Designing a minibinder against a Clostridium rubrerythrin diiron-binding domain-containing protein

Target sequence: MKQNGNEVLLKLQQGELDAVLVYRKLAELASSEEEKNVLLSIAADEGRHASIIREYSKEILKPCNKSSEEIEAAYKNLGKEKVFEMLINAEINGGPVYEKLGEEFPRLKEIAKDEIKHGNLLKGLIGKSNLN

Starting binder: EIEIEDMDDDELIKLAKEYMKKMPNDPFSKELKKELQRAEKKVKKDDGARFLLKKLLKYVKAMMDYQEYRGKRKSILN

Structure prediction before any mutation:
Amino acid sequence: MKQNGNEVLLKLQQGELDAVLVYRKLAELASSEEEKNVLLSIAADEGRHASIIREYSKEILKPCNKSSEEIEAAYKNLGKEKVFEMLINAEINGGPVYEKLGEEFPRLKEIAKDEIKHGNLLKGLIGKSNLN
Amino acid sequence: EIEIEDMDDDELIKLAKEYMKKMPNDPFSKELKKELQRAEKKVKKDDGARFLLKKLLKYVKAMMDYQEYRGKRKSILN
């Protein structure tokens, strides 16, 4: 019988799986091969993050395409820069959550580190790579 | 209970306001409150803001649910 704490892990696991579809959708919309490859590398990382969480949750989940549909609509209505700024915000704010949960589930700290990496990669795609 | 993913804009706004009341005042929570408030104010004006608002709410819920779990775990073990 699963513990109440496992529900937190399952929600995060679902989010990582859904993010795979988000970044694959963005890769389909990419304006260059370089941009596409960066976005596909982030999508692959999201899948690996879901596998890391699954080691603790012990559950198999399937991705849902609702977030990818929302991102595609936002891309068409607002353009790449605004969408990537929102994604950078989401990636950065996930880091402290995974870091805190990493006190009990140590491998989640790997995910926290990758959130910073993804934010920096996305900044690079819109020309806002911060070298300072 | 309605999942955050399935909420409409009015439900998301209501939940964001509830979470901002409940969140602690440590430096991380303070920064997250600012981002949550910005996204909540944009959700009806900006088609893409719904994605960001849902993501931020899921992170706040994860932190709050984890803290509640830790509290209950301590109570059970005592």

All structures and outcomes described here are computed predictions, not measurements.

1. The first variant made two swaps in the starting binder, Glu5His and Tyr69Met. Glu5, in the N-terminal loop, lay against the target's Lys66, near the like charge of its Glu70. Tyr69, on the binder's third helix, rested on target Gly5. Predicted affinity was lower, and the starting design remained the running best. The variant could not be placed reliably, so contacts offered no explanation.

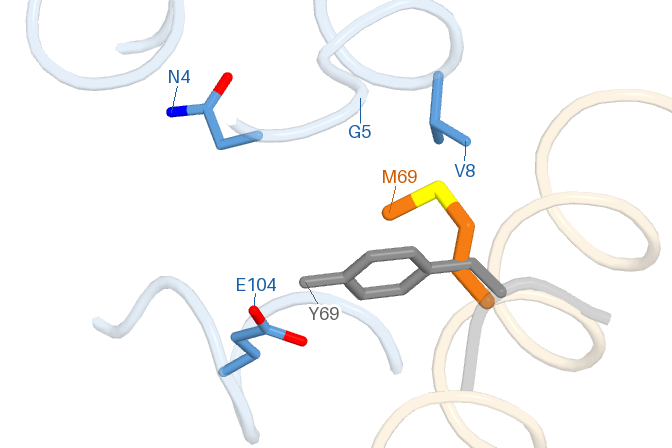
Tyr69Met near target Asn4, Gly5, Val8 and Glu104, with the old side chain gray, the new one orange and target residues blue. The close-ups each come from a single predicted structure, whose polar contacts are dashed; the text goes by what most predictions agree on, which may be fewer bonds.

2. Next came Leu32Ile and Phe51Leu. Leu32, on the second helix, touched target Asn93, while Phe51, on the third, sat against target Ser67, Ile71 and Leu87. Predicted affinity was much lower, and the binding mode was uncertain. Leucine may have been too small for that largely hydrophobic patch, though the isoleucine could also have contributed.

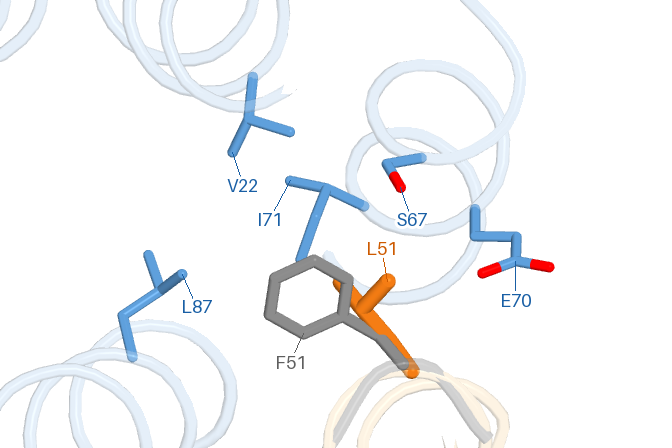
Phe51Leu, overlaid on the earlier design's pose, with target Val22, Ser67, Glu70, Ile71 and Leu87.

3. Asp46Glu, Leu52Ala and Tyr69Phe were combined. The loop residue Asp46 had touched target Leu78, Leu52 on the third helix had covered target Asn89 and Ala90, and Tyr69 had met target Gly5. The variant's predicted affinity was lower. Phe69 reached target Asn4, Gly5 and Val8, but neither Glu46 nor Ala52 held a steady contact. Trimming leucine to a methyl group plausibly gave up useful buried surface.

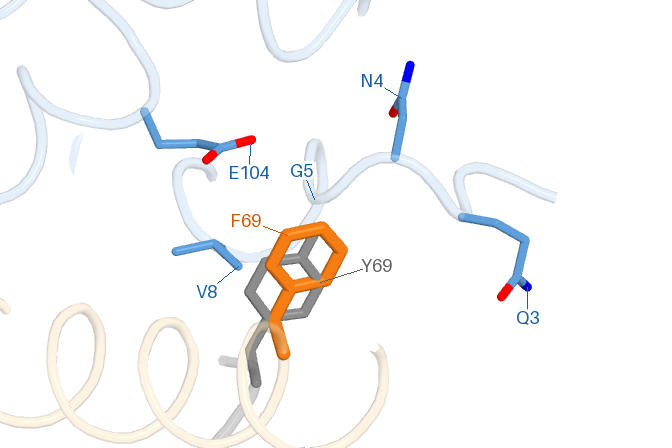
Tyr69Phe with target Gln3, Asn4, Gly5, Val8 and Glu104.

4. Leu32Val, Leu52Val and Tyr69Arg replaced side chains that lay on target Asn93, the Asn89–Ala90 pair and Gly5, respectively. The result was a far lower predicted affinity, with no dependable model of the complex. Valine is shorter than leucine and less comfortable in a helix, so both reach and helix stability may have suffered.

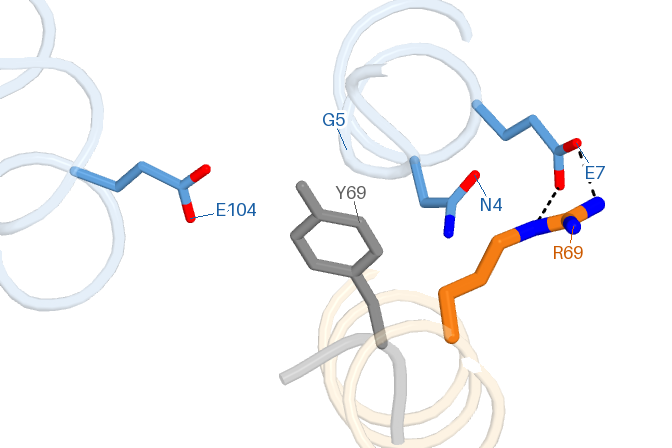
Tyr69Arg with target Asn4, Gly5, Glu7 and Glu104.

5. Gly48His and Ala49Glu enlarged two small residues near the start of the third helix. Gly48 had grazed target Ala74, Leu78 and Met86, and Ala49 only Met86. Predicted affinity came out lower. The placement was unreliable, but bulky polar groups might be hard to accommodate against this nonpolar surface.

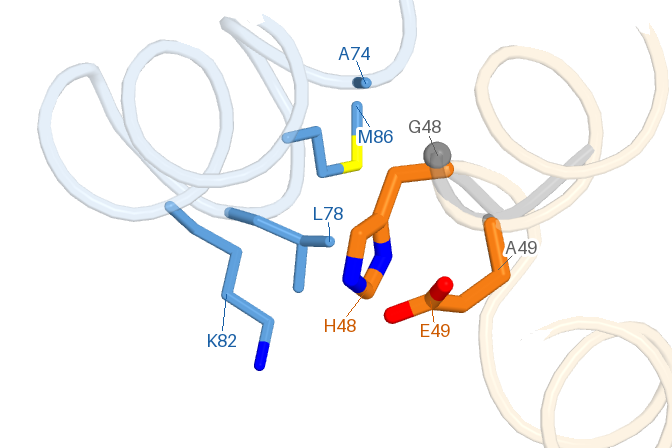
Gly48His and Ala49Glu with target Ala74, Leu78, Lys82 and Met86.

6. Glu35Arg was paired with Tyr69Gln. Glu35, on the second helix, had hydrogen-bonded to target Asn89, and Tyr69 still rested on target Gly5. Predicted affinity was far lower, and no trustworthy arrangement emerged. Every variant lacking Tyr69 had now fared worse, suggesting that tyrosine suited the site, although it had never been changed alone.

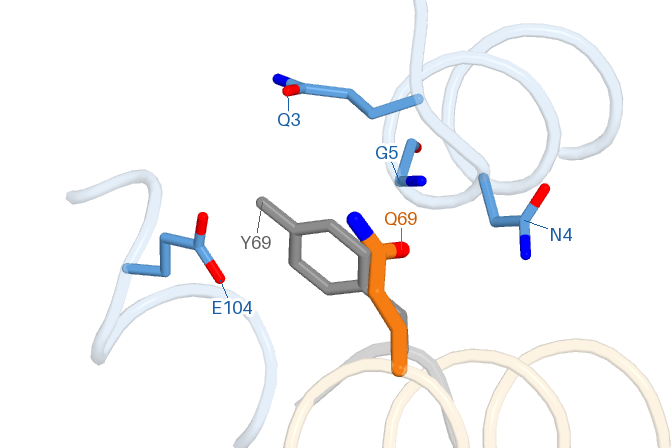
Tyr69Gln with target Gln3, Asn4, Gly5 and Glu104.

7. This variant carried Asp6Glu, Glu31Arg and Tyr66Phe. Asp6, in the N-terminal loop, formed a salt bridge with target Lys66, and Glu31, on the second helix, had no regular partner. Tyr66, on the third, leaned on target Leu101 and Glu104 and hydrogen-bonded to the latter. Predicted affinity was higher, making this the running best. Glu6 kept the salt bridge and Arg31 brushed target Ile92 and Asn93. Phe66 gave up the hydrogen bond but added target Lys100 to its packing. Nonpolar contact may have compensated for the missing hydroxyl, though no single swap could be credited.

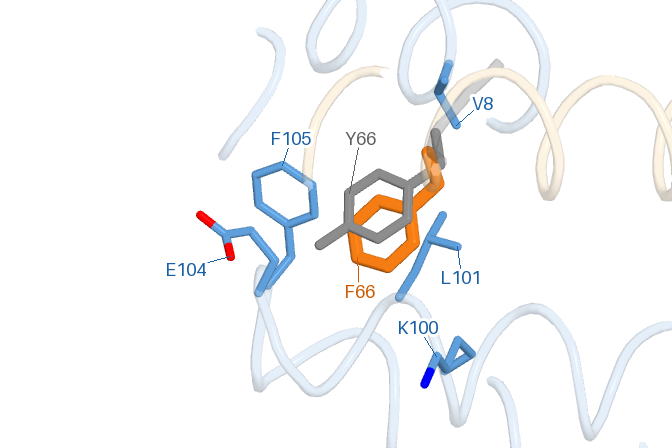
Tyr66Phe with target Val8, Lys100, Leu101, Glu104 and Phe105.

8. Arg31Phe and Leu32Ser altered neighbors on the second helix, where Arg31 skimmed target Ile92 and Asn93 and Leu32 lay against Asn93. The pair gave a lower predicted affinity. Phe31 took up contact with Asn93, which Ser32 scarcely reached. Hydrogen bonds from Glu35 to target Asn89 and from Tyr69 to target Glu104 also disappeared. Apparently the new ring could not make up for these losses.

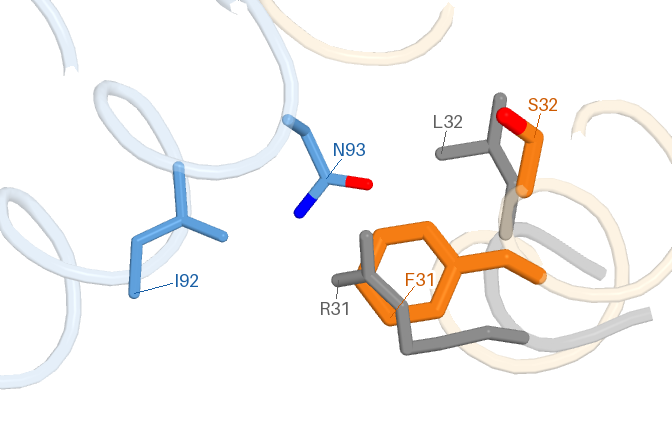
Arg31Phe and Leu32Ser with target Ile92 and Asn93.

9. Glu6Val and Phe51Tyr followed. Glu6 had been paired with target Lys66, and Phe51 sat on target Ser67, Ile71 and Leu87. Predicted affinity rose, and both swaps entered the running best. Tyr51 kept those partners and added target Ala90, while Val6 made no steady contact. The N-terminal loop appeared to shift, bringing Ile4 onto target Lys11 and Glu5 away from target Glu70 toward Asp18, another acid. Broader ring packing or the rearranged loop may have outweighed the loss of the salt bridge and of Glu35's hydrogen bond to target Asn89.

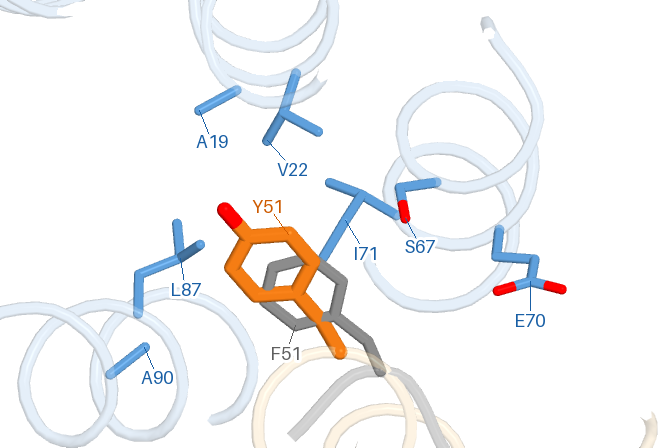
Phe51Tyr with target Ala19, Val22, Ser67, Glu70, Ile71, Leu87 and Ala90.

10. Leu52Ile, Asp65Gly and Phe66Tyr all fell on the third helix. By now Leu52 touched target Met86, Asn89 and Ala90, Asp65 touched target Val8, and Phe66 lay among target Val8, Leu101, Glu104 and Phe105. Predicted affinity was much lower, and the complex could not be modelled with confidence. Glycine may have loosened the helix, and isoleucine, branched next to the backbone, may have fitted less well than leucine.

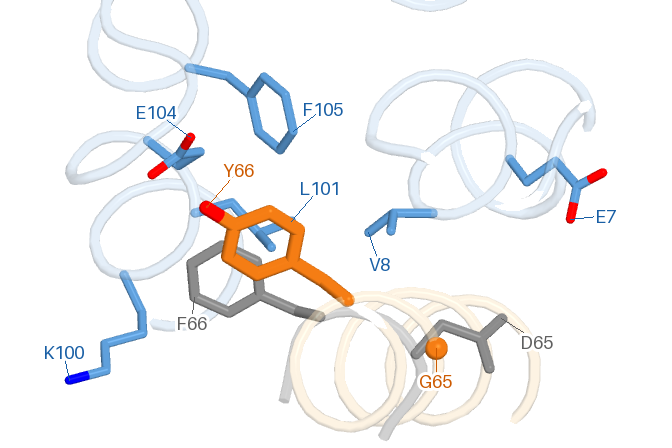
Phe66Tyr and Asp65Gly, overlaid on the earlier design's pose, with target Glu7, Val8, Lys100, Leu101, Glu104 and Phe105.

11. Lys54Arg and Ile76Leu were conservative swaps on the same helix. Lys54 formed a salt bridge with target Glu70, and Ile76 had no consistent partner. Predicted affinity was lower. Arg54 preserved the bridge and Leu76 reached target Met1, but Glu5 lost its packing on target Asp18 and Cys64 and its hydrogen bond to the backbone of target Ser67. The swapped residues' own contacts did not explain the decline.

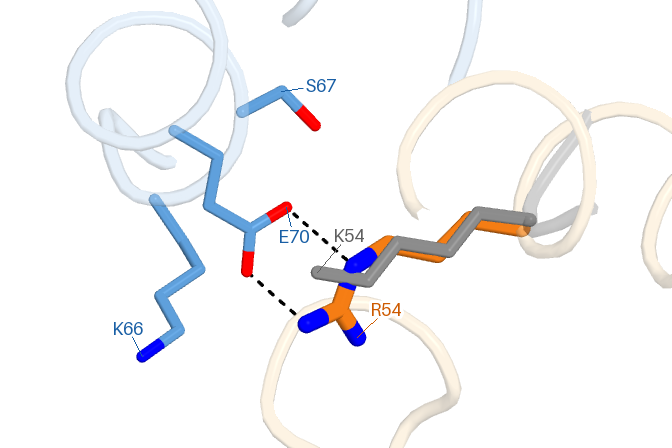
Lys54Arg with target Lys66, Ser67 and Glu70.

12. Glu5His was tried with Phe66Tyr. Glu5 lay against target Asp18 and Cys64 and hydrogen-bonded to target Ser67, while Phe66 contacted target Val8, Leu101, Glu104 and Phe105. This combination had a far lower predicted affinity. His5 touched target Gln14 and Cys64 without the hydrogen bonds, and Tyr66 no longer met Val8. The salt bridge from Lys58 to target Asp18 also went. Weaker anchoring at both sites was a possible cause.

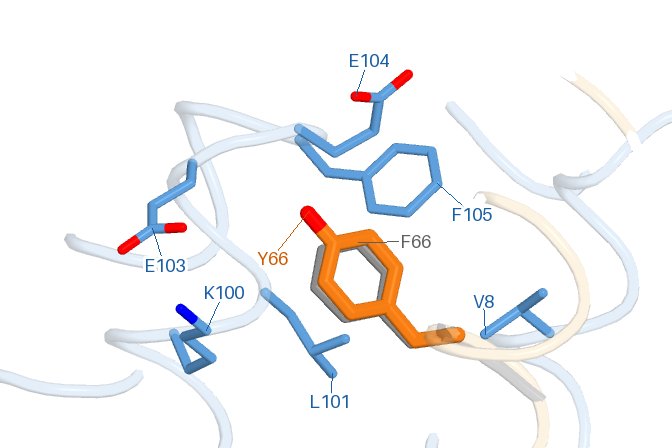
Phe66Tyr with target Val8, Lys100, Leu101, Glu103, Glu104 and Phe105.

13. Phe28Leu was joined by Asp46Glu. Phe28, on the second helix, covered target Pro96 and Val97, whereas Asp46 only grazed target Leu78 and Met86. Predicted affinity fell sharply, and the binder's position became uncertain. Aromatic rings stack well on proline, so losing this one was a plausible cause, although Asp46Glu had also appeared in variant 3.

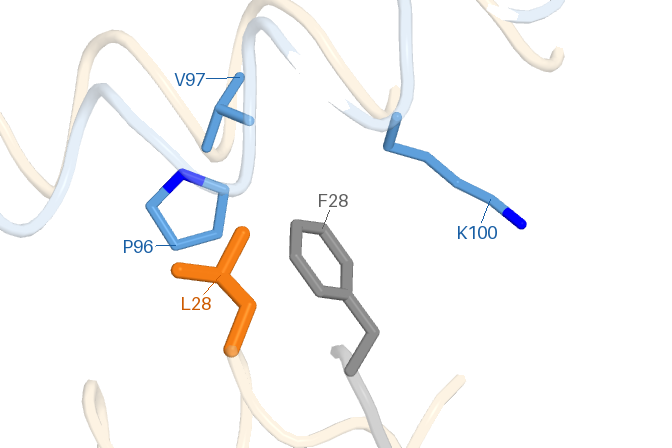
Phe28Leu, overlaid on the earlier design's pose, with target Pro96, Val97 and Lys100.

14. Tyr59Arg and Met63Val changed the middle of the third helix. Tyr59 nestled among target Leu12, Asn93, Gly94 and Val97 and hydrogen-bonded to the backbone of target Ala90. Met63 extended across target Val97, Lys100 and Leu101. Predicted affinity was much lower, with no reliable docking arrangement. Arginine would probably bring charge into a largely nonpolar site, and valine lacks methionine's reach.

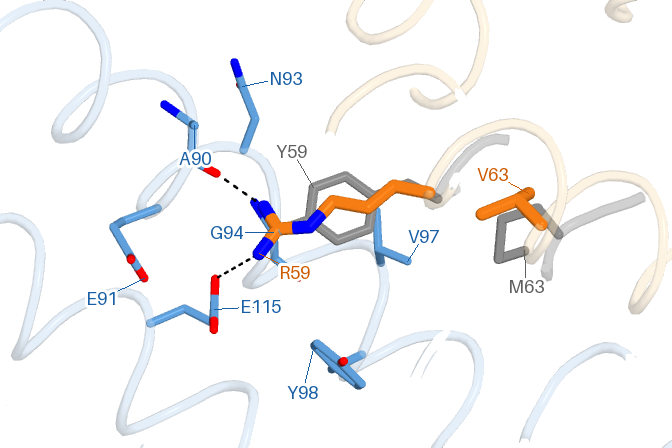
Tyr59Arg and Met63Val with target Ala90, Glu91, Asn93, Gly94, Val97, Tyr98 and Glu115.

15. Glu5Tyr and Phe66Leu revisited the loop residue beside target Asp18, Cys64 and Ser67 and the ring among target Val8, Leu101, Glu104 and Phe105. Together they gave a far lower predicted affinity. Tyr5 retained only Cys64, and Leu66 only Leu101 and Glu104. The bridge from Lys58 to target Asp18 was lost, as was Tyr69's contact with target Val8. Leucine seemed too small to span the site, though the loop swap could have mattered too.

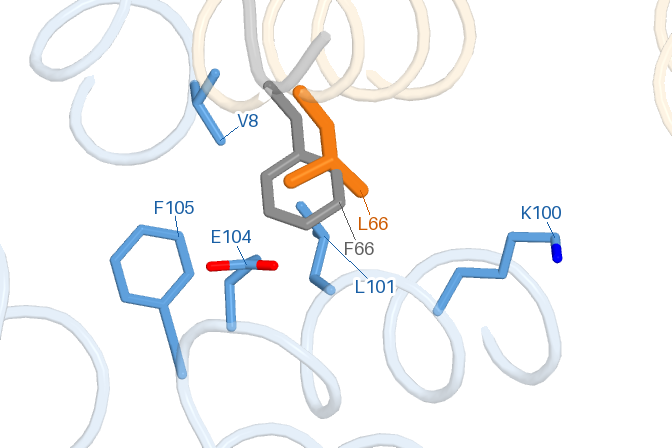
Phe66Leu with target Val8, Lys100, Leu101, Glu104 and Phe105.

16. Gly48Ala and Lys58Gln both lay on the third helix. Gly48 was just within reach of target Ala74, Leu78 and Met86, while Lys58 leaned on target Lys11 and formed a salt bridge with target Asp18. Predicted affinity was higher, and this became the running best. Ala48 settled against Met86, and Gln58 kept the Lys11 contact without the bridge. Glu5 gained target Gln14 and lost its hydrogen bonds to target Ser67, so those were evidently dispensable. Alanine may have filled a small gap and steadied the helix, while glutamine may have eased repulsion from Lys11.

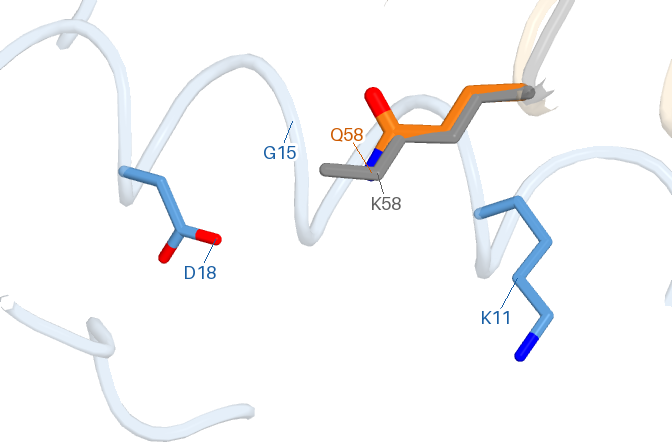
Lys58Gln with target Lys11, Gly15 and Asp18.

17. Lys55Arg and Gln67Asp came next on that helix. Lys55 rested on target Ala90, and Gln67 had no lasting contact. Predicted affinity was essentially unchanged, so neither swap was kept. Arg55 added packing and a backbone hydrogen bond at target Gly15, plus a salt bridge to target Glu16, while Asp67 found no partner. The cost of stripping water from those polar groups may have cancelled the gain.

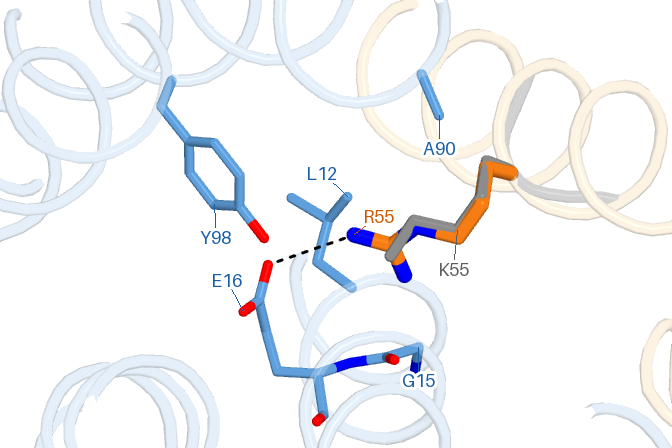
Lys55Arg with target Leu12, Gly15, Glu16, Ala90 and Tyr98.

18. Glu5Gln, Lys54Arg and Phe66Tyr were made together. Glu5 touched target Gln14 and Cys64 near the like charge of target Asp18, and Lys54 paired with target Glu70. Phe66 contacted target Val8, Lys100, Leu101, Glu104 and Phe105. Predicted affinity stayed about level, and the running best stood. Gln5 removed the charge conflict and hydrogen-bonded to Gln14. Arg54 kept its bridge but approached the positive target Lys66, and Tyr66 lost Val8 and Lys100. Gains and losses may have balanced, and Tyr66 alone seemed unlikely to explain the large drops in variants 10 and 12.

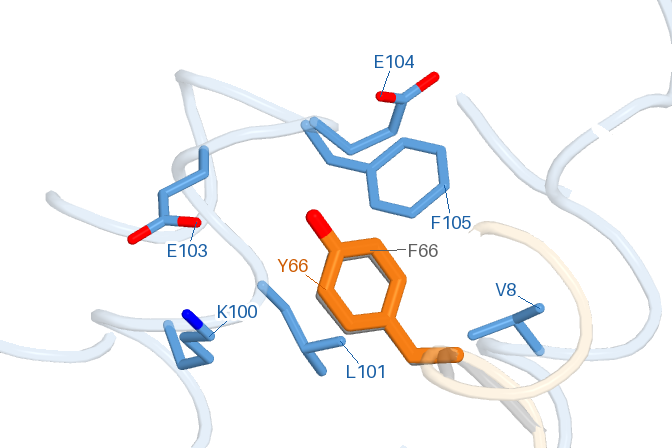
Phe66Tyr with target Val8, Lys100, Leu101, Glu103, Glu104 and Phe105.

The best design overall was variant 16, with a confidently modelled interface and a far higher predicted affinity than the start. Its net swaps were Asp6Val, Glu31Arg, Gly48Ala, Phe51Tyr, Lys58Gln and Tyr66Phe.

Final binder: EIEIEVMDDDELIKLAKEYMKKMPNDPFSKRLKKELQRAEKKVKKDDAARYLLKKLLQYVKAMMDFQEYRGKRKSILN

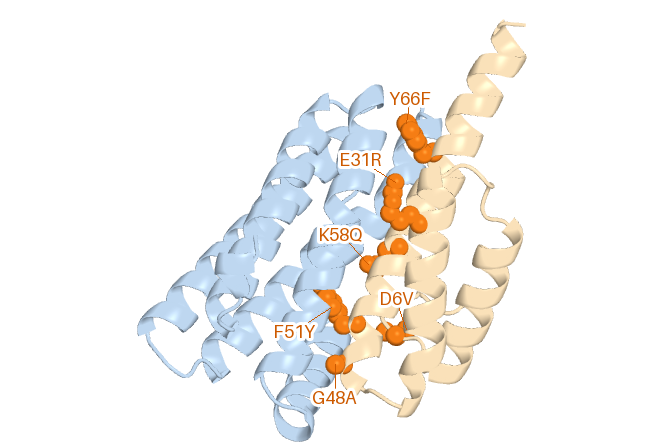
The whole final complex, with the target pale blue, the binder pale orange and side chains that differ from the start as orange spheres.

Since swaps always came in groups, the preferences at single positions were inferred. The predictions favored a long helix laying mostly nonpolar side chains along the target's helices. Binder position 48 suited a small alanine against target Met86, position 51 a tyrosine against target Val22, Ile71 and Leu87, and position 52 a leucine over target Met86, Asn89 and Ala90. In the center, binder Tyr59 and Met63 covered target Leu12, Val97 and Leu101. Farther along, position 66 did best with an aromatic ring, with phenylalanine reaching from target Val8 to Phe105, and Tyr69 both packed on target Gly5 and hydrogen-bonded to target Glu104. From the second helix, Phe28 and Leu32 covered the target's Pro96–Val97 patch.

Around this core, the favored design paired binder Glu3 with target Lys11, and binder Lys54, Arg70 and Arg73 with target Glu70, Glu103 and Glu104, respectively. Yet two other salt bridges were lost as predicted affinity rose, and adding one brought no gain. The predictions argued against shrinking the core side chains, replacing Leu32 or Leu52 with valine or isoleucine, putting glycine into the long helix, and placing rings at position 5, bulk at 48 and 49, or charge at 59.